Researcher: The target is the transcriptional repressor NrdR from an Actinomycetes bacterium.

Target sequence: MHRFTTFERMDEVPLMITKTKGTRESFDRGKLISGVMAAAKGRPIDDDAVNALADSVEEELRLGGGGDVPSTRVGLAVLDRLRELDEVAYMRFASVYKNFDGAQDFQREAALLDKSPVS

Starting binder: SKKEKILQQILGILAKYWIKYPLDPRKAGKLSKDALKELKDDNEDDEELREIAEKALEKLEEIDEEDDDEIFATKFLKFFKKIAKELEEEEQ

Folding the sequences together gives this model.
Amino acid sequence: MHRFTTFERMDEVPLMITKTKGTRESFDRGKLISGVMAAAKGRPIDDDAVNALADSVEEELRLGGGGDVPSTRVGLAVLDRLRELDEVAYMRFASVYKNFDGAQDFQREAALLDKSPVS
Amino acid sequence: SKKEKILQQILGILAKYWIKYPLDPRKAGKLSKDALKELKDDNEDDEELREIAEKALEKLEEIDEEDDDEIFATKFLKFFKKIAKELEEEEQ
Repeated sequence: MHRFTTFERMDEVPLMITKTKGTRESFDRGKLISGVMAAAKGRPIDDDAVNALADSVEEELRLGGGGDVPSTRVGLAVLDRLRELDEVAYMRFASVYKNFDGAQDFQREAALLDKSPVS
Repeated sequence: SKKEKILQQILGILAKYWIKYPLDPRKAGKLSKDALKELKDDNEDDEELREIAEKALEKLEEIDEEDDDEIFATKFLKFFKKIAKELEEEEQ
């Protein structure tokens, strides 16, 4: 005999991240912080700034529709905040996150650093 | 223009090694210098290319004097951005 359990009473819905290949996973704050810290190794960015960045990213993702977020949205949200913190960390994160394949990707990204768009 | 193409080649070299070694800026810088020397050697009759490449080499050698690897990374990125801005101005 099979029993069904309803989850209608859960007070909190985790953020779900959809990868480009279609797999889904929950938003992992620790994983995001680890990626930012790797890009920021040796940079003048303290732990409080990284934690504030992670909080800000999570809030944006929840406000921007919540529930089911493309993984590309997560990386772009991180890059938006890194741009204001440290340009080297920004470029390191962008090179890995956007999977730079050629010099044109780097050139375009560096040009974005010299502009101040409000998105 | 000819200057646009030269700047694009130099930017291509710098970006290639930054992308390949994002956490080893010393290696990226060394390989960039090697590639710029090869670019000069392959273009003996192009004085404008040789002059621009030599200035880039001199800048990278100046940056190489920096003992702190992360300050080196900052200076390398600033140099890349300066060339990219010069290219943008040439395209206008």

Modeller: All structures and binding outcomes here are computer predictions, not measurements.

Researcher: Estimate whether the binder mutations Trp18→Phe, Asp64→Ala and Glu70→Ala together improve, impair or maintain binding.

Modeller: They likely maintain it, so the starting design remains the running best. There, Trp18 in helix 1 rests against the target's Val88 and Phe106, Glu70 in helix 4 forms salt bridges with the target's Arg43 and Arg92, and Asp64 in helix 3 has no stable partner. The variant's placement on the target is uncertain, so I cannot say what replaces these contacts.

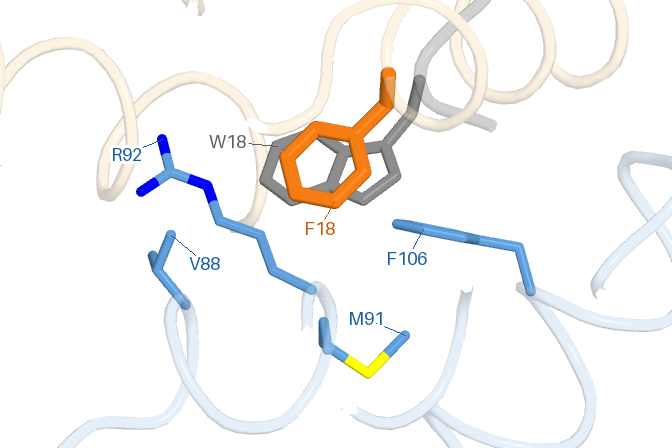
Trp18→Phe near the target's Val88, Met91, Arg92 and Phe106, with the old side chain gray, the new one orange and target residues blue. In every panel, a dashed line is a polar contact in that particular model; the text goes by what most predictions agree on, which may be fewer bonds.

Researcher: Can Ala15→Val, in helix 1, be regarded as beneficial for engaging the target?

Modeller: Yes, the predicted benefit is large, and this variant becomes the running best. Alanine touches the target's Ala103 and Phe106, while valine meets Gly102 and Phe106. Its branched, nonpolar side chain probably fills the space beside these residues better. The binder's other contacts shift too: Leu11 gains Ala103, Glu70 gains Pro44, Trp18 trades Val88 and Phe106 for Arg92, and Ile19 leaves Phe106.

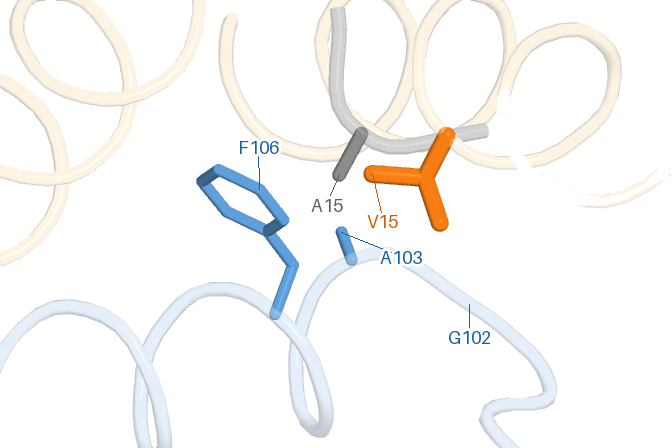
Ala15→Val beside the target's Gly102, Ala103 and Phe106.

Researcher: Does Pro22→Leu, in the loop after helix 1, reduce affinity for the target?

Modeller: No, predicted affinity increases, and Leu22 joins the running best. It keeps proline's backbone hydrogen bond to the target's Arg92 and also lies against that residue. Arginine has a hydrocarbon stem beneath its charged tip, which may suit leucine. The binder's Trp18 gains a hydrogen bond to Ser95, while its Lys81 loses touch with Phe106.

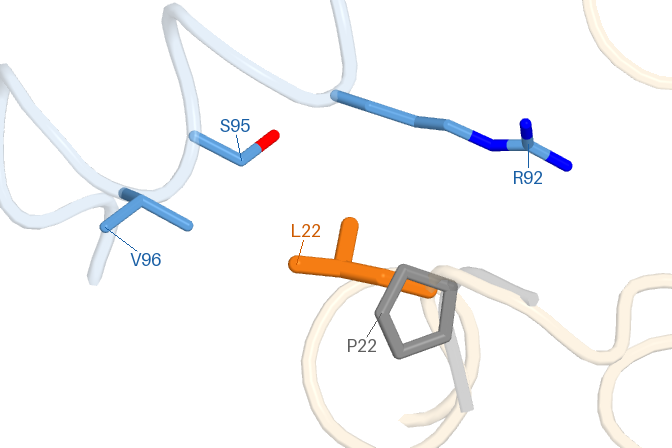
Pro22→Leu with the target's Arg92, Ser95 and Val96.

Researcher: Can you tell me whether binding gets worse or better with Glu70→Asp?

Modeller: Much worse, most likely, so Glu70 stays. Both residues make a backbone hydrogen bond to the target's Arg43, but the shorter aspartate no longer reaches Pro44. The charge is the same, and so small a change in contacts does not explain so large a drop.

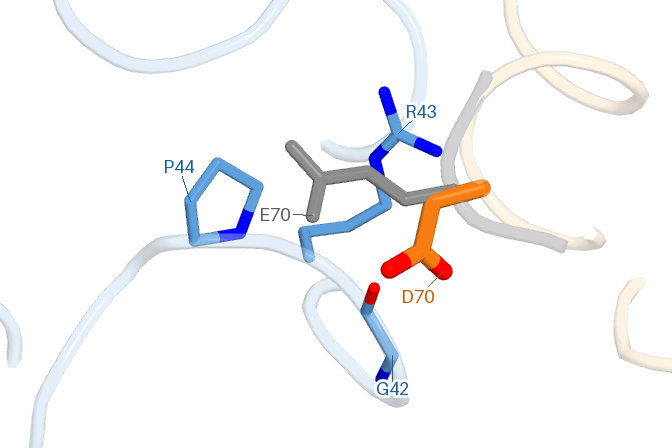
Glu70→Asp next to the target's Gly42, Arg43 and Pro44.

Researcher: Estimate whether Glu70→Tyr improves, impairs or maintains binding.

Modeller: It likely impairs binding, and is set aside. Tyrosine preserves the backbone bond to the target's Arg43 and the contact with Pro44, and leans against Arg43 as well. A bulky ring may fit this target loop awkwardly, but the contacts show no clear cause.

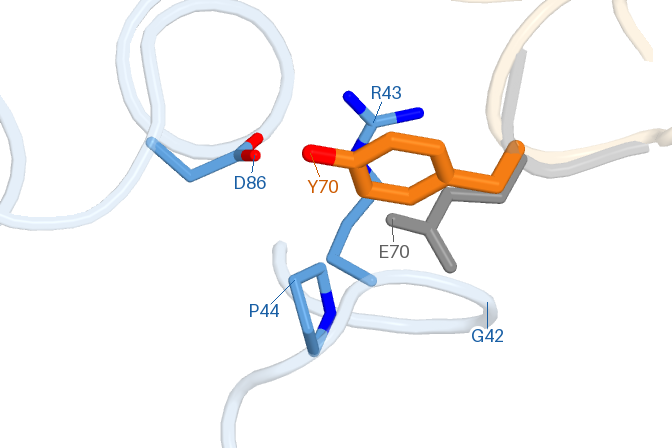
Glu70→Tyr with the target's Gly42, Arg43, Pro44 and Asp86.

Researcher: Can Pro25→Ala, in helix 2, be regarded as beneficial?

Modeller: No, it is predicted to be highly detrimental, so Pro25 is retained. Proline only grazes the target's Arg92, and the alanine variant cannot be placed reliably. Since proline restricts the backbone, I infer that it may help hold the neighbouring binder loop in shape.

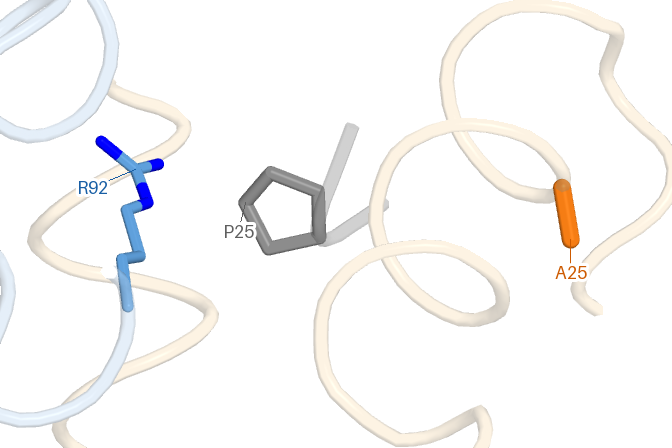
Pro25→Ala near the target's Arg92, with the variant superimposed on the earlier design's pose.

Researcher: Does Leu77→Met, in helix 4, reduce affinity?

Modeller: Yes, affinity is predicted to decrease, and leucine stays. Leu77 nestles among the target's Glu87, Val88, Met91 and Phe106. Methionine keeps the nonpolar partners but loses Glu87, while the binder's Ala84 picks up Phe106. The branched leucine probably fits this patch more snugly than a slender, flexible chain.

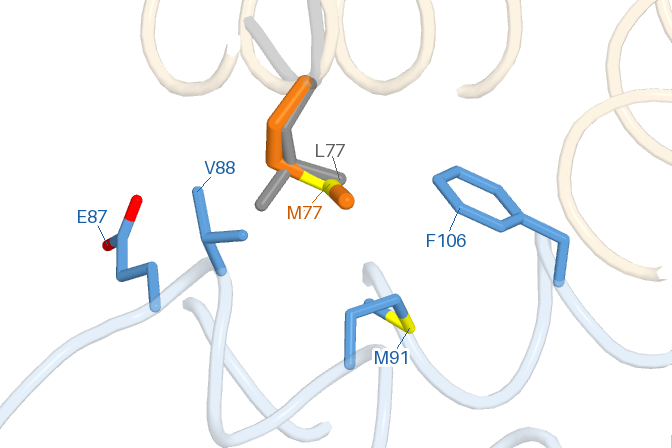
Leu77→Met among the target's Glu87, Val88, Met91 and Phe106.

Researcher: Does binding get worse or better with Gly12→Ser, in helix 1?

Modeller: Most likely neither, and the running best is unchanged. Glycine and serine both just brush the target's Ala103. There seems to be room for a small side chain, but the hydroxyl finds no partner on the target.

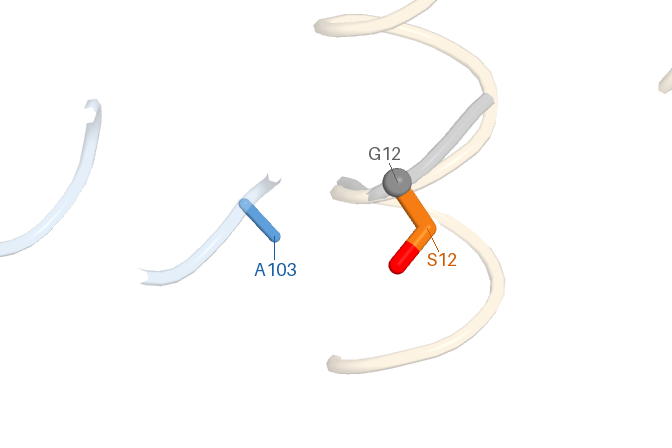
Gly12→Ser beside the target's Ala103.

Researcher: Estimate whether Ile19→Tyr, Leu22→Glu and Glu91→Ser together improve, impair or maintain binding.

Modeller: They likely impair it severely, and none is kept. In the running best, Ile19 in helix 1 touches the target's Phe100 and Asp101, Leu22 lies along Arg92, and Glu91 in helix 4 hydrogen-bonds to Gln107. The variant has no dependable predicted arrangement. Crowding at 19, lost nonpolar contact at 22 or a shorter reach at 91 could each matter, and I cannot separate them.

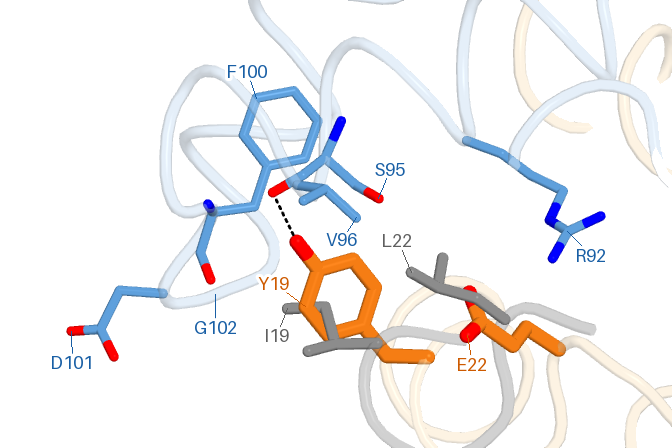
Ile19→Tyr and Leu22→Glu near the target's Arg92, Ser95, Val96 and Phe100.

Researcher: Can the combination of Ile19→Leu, Leu23→Tyr and Phe80→Met be regarded as beneficial?

Modeller: Yes, it is predicted to be beneficial, and all three enter the running best. Leu19 keeps the target's Phe100 but lets go of Asp101. In the loop, Tyr23 touches Ala38 and Arg92, where leucine touched Lys41 and Arg92. In helix 4, Met80 takes over phenylalanine's contact with Phe106, which the binder's Ala84 now reaches too. A broad ring beside arginine and a pliable chain beside Phe106 are both plausible fits, but the credit belongs to the set.

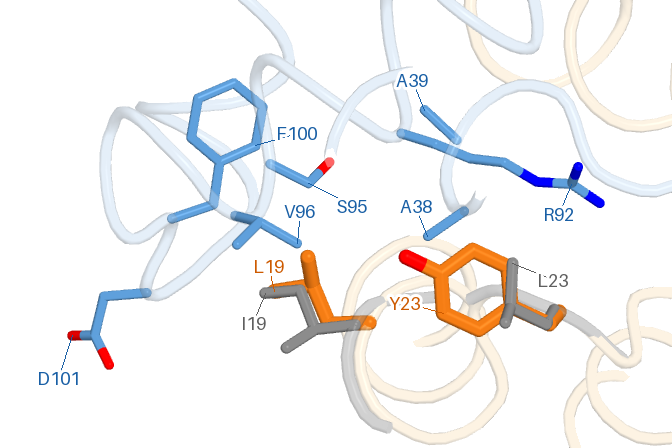
Leu23→Tyr and Ile19→Leu with the target's Ala38, Arg92, Phe100 and Asp101.

Researcher: Does Trp18→Tyr reduce affinity?

Modeller: No, predicted affinity holds steady, and Trp18 remains. Tryptophan now sits against the target's Met91 and Arg92 and hydrogen-bonds to Ser95. Tyrosine retains only Met91, which suggests that the other contacts, including the hydrogen bond, are dispensable.

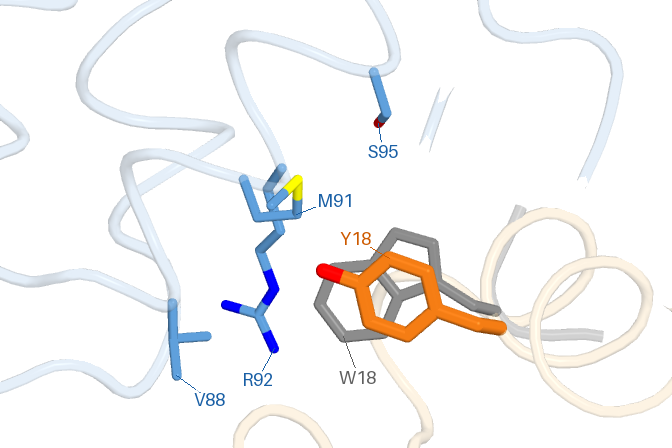
Trp18→Tyr near the target's Val88, Met91, Arg92 and Ser95.

Researcher: Can you tell me whether binding gets worse or better with Leu11→Lys, in helix 1?

Modeller: Far worse, most likely, so leucine is kept. Leu11 covers the target's Ala103 and Phe106. Lysine keeps Ala103 and hydrogen-bonds to Gln107, but gives up Phe106. Elsewhere on the binder, Ala84 swaps Phe106 for a backbone bond to Gln107, Val15 loses Gly102 and Trp18 loses Ser95. A charge probably suits this greasy patch poorly, and the new hydrogen bonds do not appear to compensate.

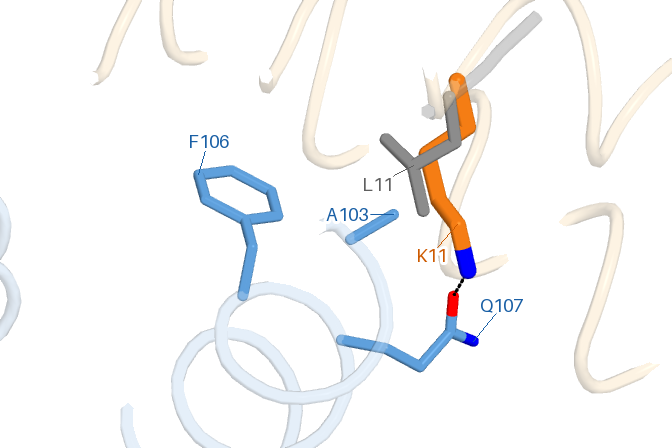
Leu11→Lys with the target's Ala103, Phe106 and Gln107.

Researcher: Estimate whether Glu70→Ala on its own improves, impairs or maintains binding.

Modeller: It likely maintains binding, and the running best keeps Glu70. Alanine loses the target's Pro44 but preserves the backbone bond to Arg43. Neither the negative charge nor the Pro44 contact seems essential, then. Aspartate's penalty may have another source, such as its weaker tendency to form a helix.

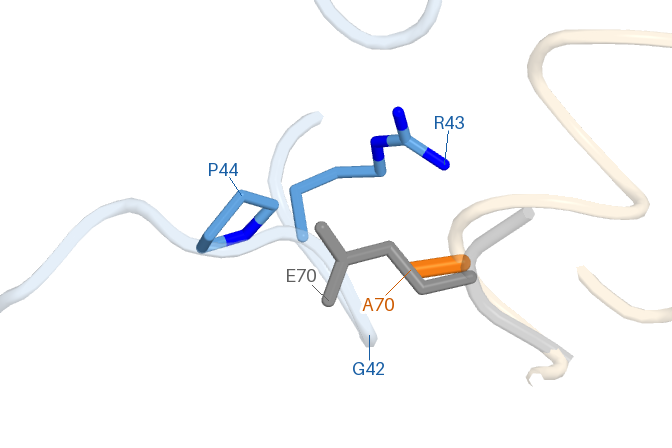
Glu70→Ala beside the target's Gly42, Arg43 and Pro44.

Researcher: Can Ala84→Leu, in helix 4, be regarded as beneficial?

Modeller: No, the prediction is that it is detrimental, so Ala84 stays. Alanine fits against the target's Phe106 and Gln107, whereas leucine touches only Gln107. The binder's Leu87 and Glu91 also lose Gln107, and Trp18 loses its bond to Ser95. The larger side chain may wedge this end of the helix away from the target.

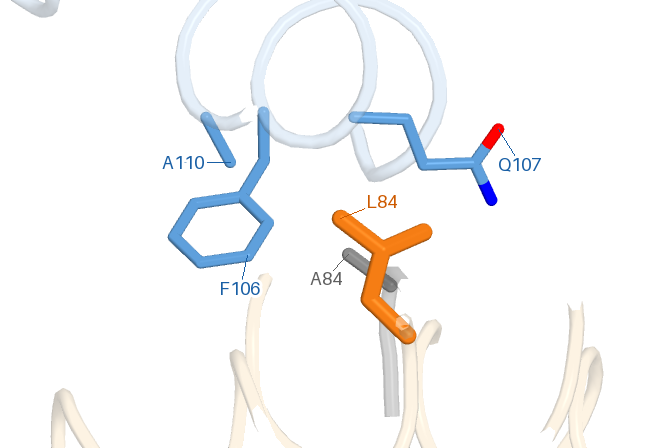
Ala84→Leu near the target's Phe106, Gln107 and Ala110.

Researcher: Does Trp18→Met reduce affinity?

Modeller: No, affinity seems steady in the prediction, and the mutation is not adopted. Methionine abandons the target's Met91, Arg92 and Ser95 and meets Phe106 instead. Taken with the tyrosine variant, this suggests that position 18 accepts various sizeable, mostly nonpolar side chains and needs no particular partner.

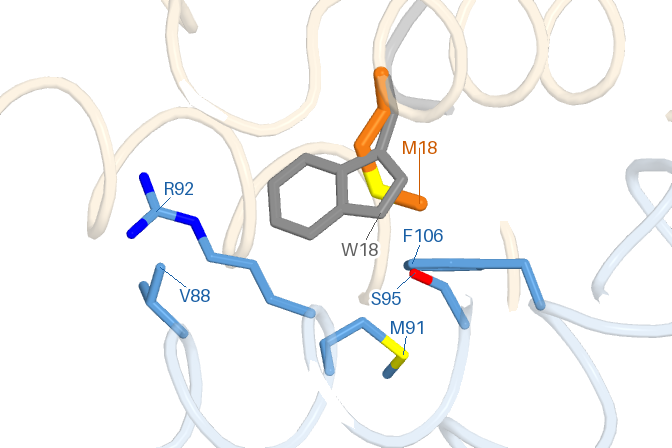
Trp18→Met among the target's Val88, Met91, Arg92, Ser95 and Phe106.

Researcher: Is binding worse or better with Lys81→Arg, in helix 4?

Modeller: Most likely neither, so Lys81 carries on. Both side chains form a salt bridge with the target's Glu87 and lie against Phe106 and Leu113. Arginine adds a bridge to Asp114, but ion pairs exposed to water often contribute little, which may be the case here.

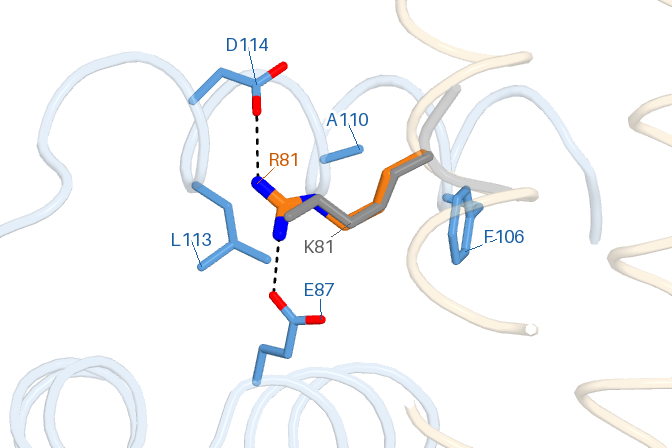
Lys81→Arg with the target's Glu87, Phe106, Leu113 and Asp114.

Researcher: Estimate whether Leu22→Met improves, impairs or maintains binding.

Modeller: It likely maintains it, leaving Leu22 in place. Methionine keeps both the backbone bond and the side-chain contact with the target's Arg92, but loses leucine's touch on Ser95. The binder's Trp18 now rests against Ser95 without a hydrogen bond, and Tyr23 bonds to the backbone of Ala38. Either nonpolar chain seems adequate beside Arg92.

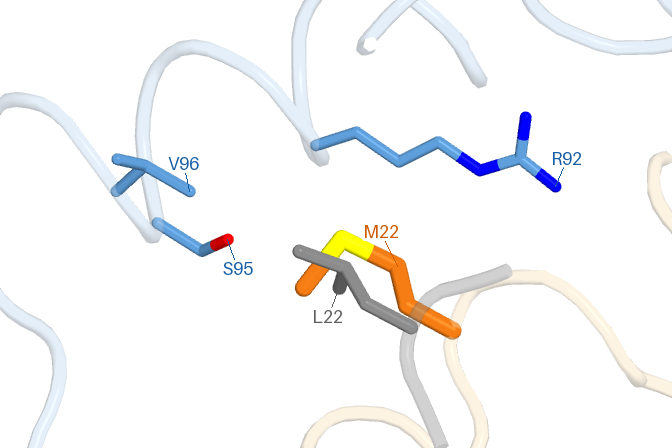
Leu22→Met near the target's Arg92, Ser95 and Val96.

Researcher: Can Glu88→Thr, in helix 4, be regarded as beneficial?

Modeller: No, it is predicted to be inconsequential and is not carried forward. Glutamate only skims the target's Gln107, while threonine hydrogen-bonds to it. At the rim of the interface, that bond may simply replace one with water.

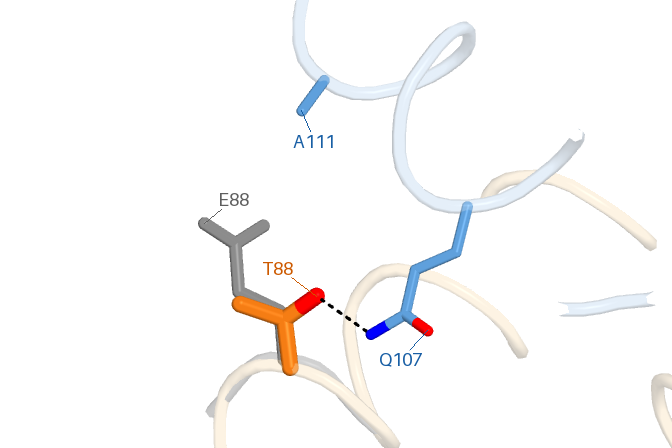
Glu88→Thr beside the target's Gln107 and Ala111.

Researcher: Does Leu22→Tyr reduce affinity?

Modeller: Yes, predicted affinity decreases, so Leu22 stays. Tyrosine keeps the backbone bond and side-chain contact with the target's Arg92 but loses Ser95. The binder's Trp18 loses its bond to Ser95, and Tyr23 comes away from Arg92. Methionine gave up the same Ser95 interactions at no apparent cost, so the likelier problem is a bulky ring displacing Tyr23.

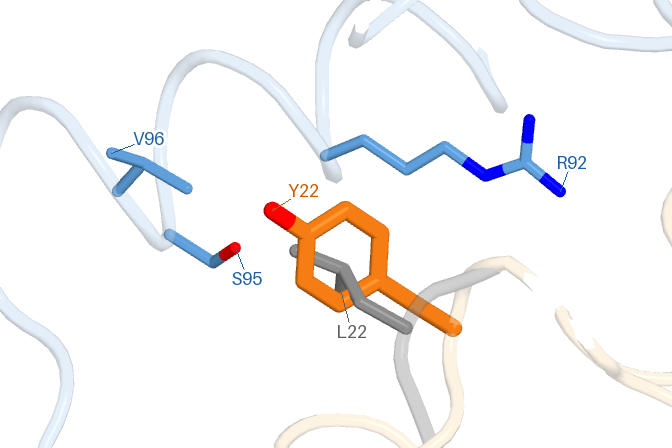
Leu22→Tyr with the target's Arg92, Ser95 and Val96.

Researcher: Which design is best overall?

Modeller: The one combining Ala15→Val, Ile19→Leu, Pro22→Leu, Leu23→Tyr and Phe80→Met. Its predicted binding is far better than the starting design's, and its interface is modelled with confidence.

Final binder: SKKEKILQQILGILVKYWLKYLYDPRKAGKLSKDALKELKDDNEDDEELREIAEKALEKLEEIDEEDDDEIFATKFLKFMKKIAKELEEEEQ

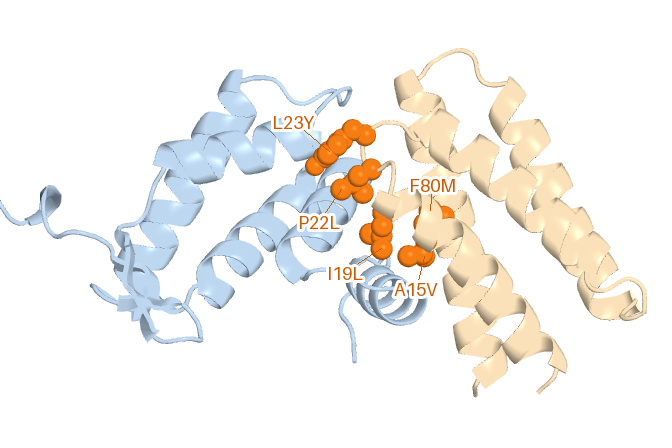
The final complex, with the target pale blue, the binder pale orange and the side chains that differ from the start as orange spheres.

Researcher: What does this target want from a binder?

Modeller: The predictions favor close nonpolar packing around the target's Phe106. Binder helix 1 supplies Leu11 and the small, branched Val15, with Leu19 reaching Phe100. Helix 4 supplies Met80, a small Ala84 and Leu77, which also covers Val88 and Met91.

Around the target's Arg92, they favor a medium-sized nonpolar residue at binder position 22, either leucine or methionine, with proline kept at 25. Tyr23 fits here too, though it, Leu19 and Met80 are supported only as a group. The target's Arg43 takes hydrogen bonds from Thr74 and the backbone of position 70, where glutamate or alanine serves. Lysine or arginine at 81 pairs with Glu87, and position 18 accepts tryptophan, tyrosine or methionine.

The predictions argue against lysine at 11, tyrosine at 22, alanine at 25, aspartate or tyrosine at 70, methionine at 77 and leucine at 84. Extra polar bonds at the rim bring no predicted gain, so the fit of the nonpolar side chains deserves attention first.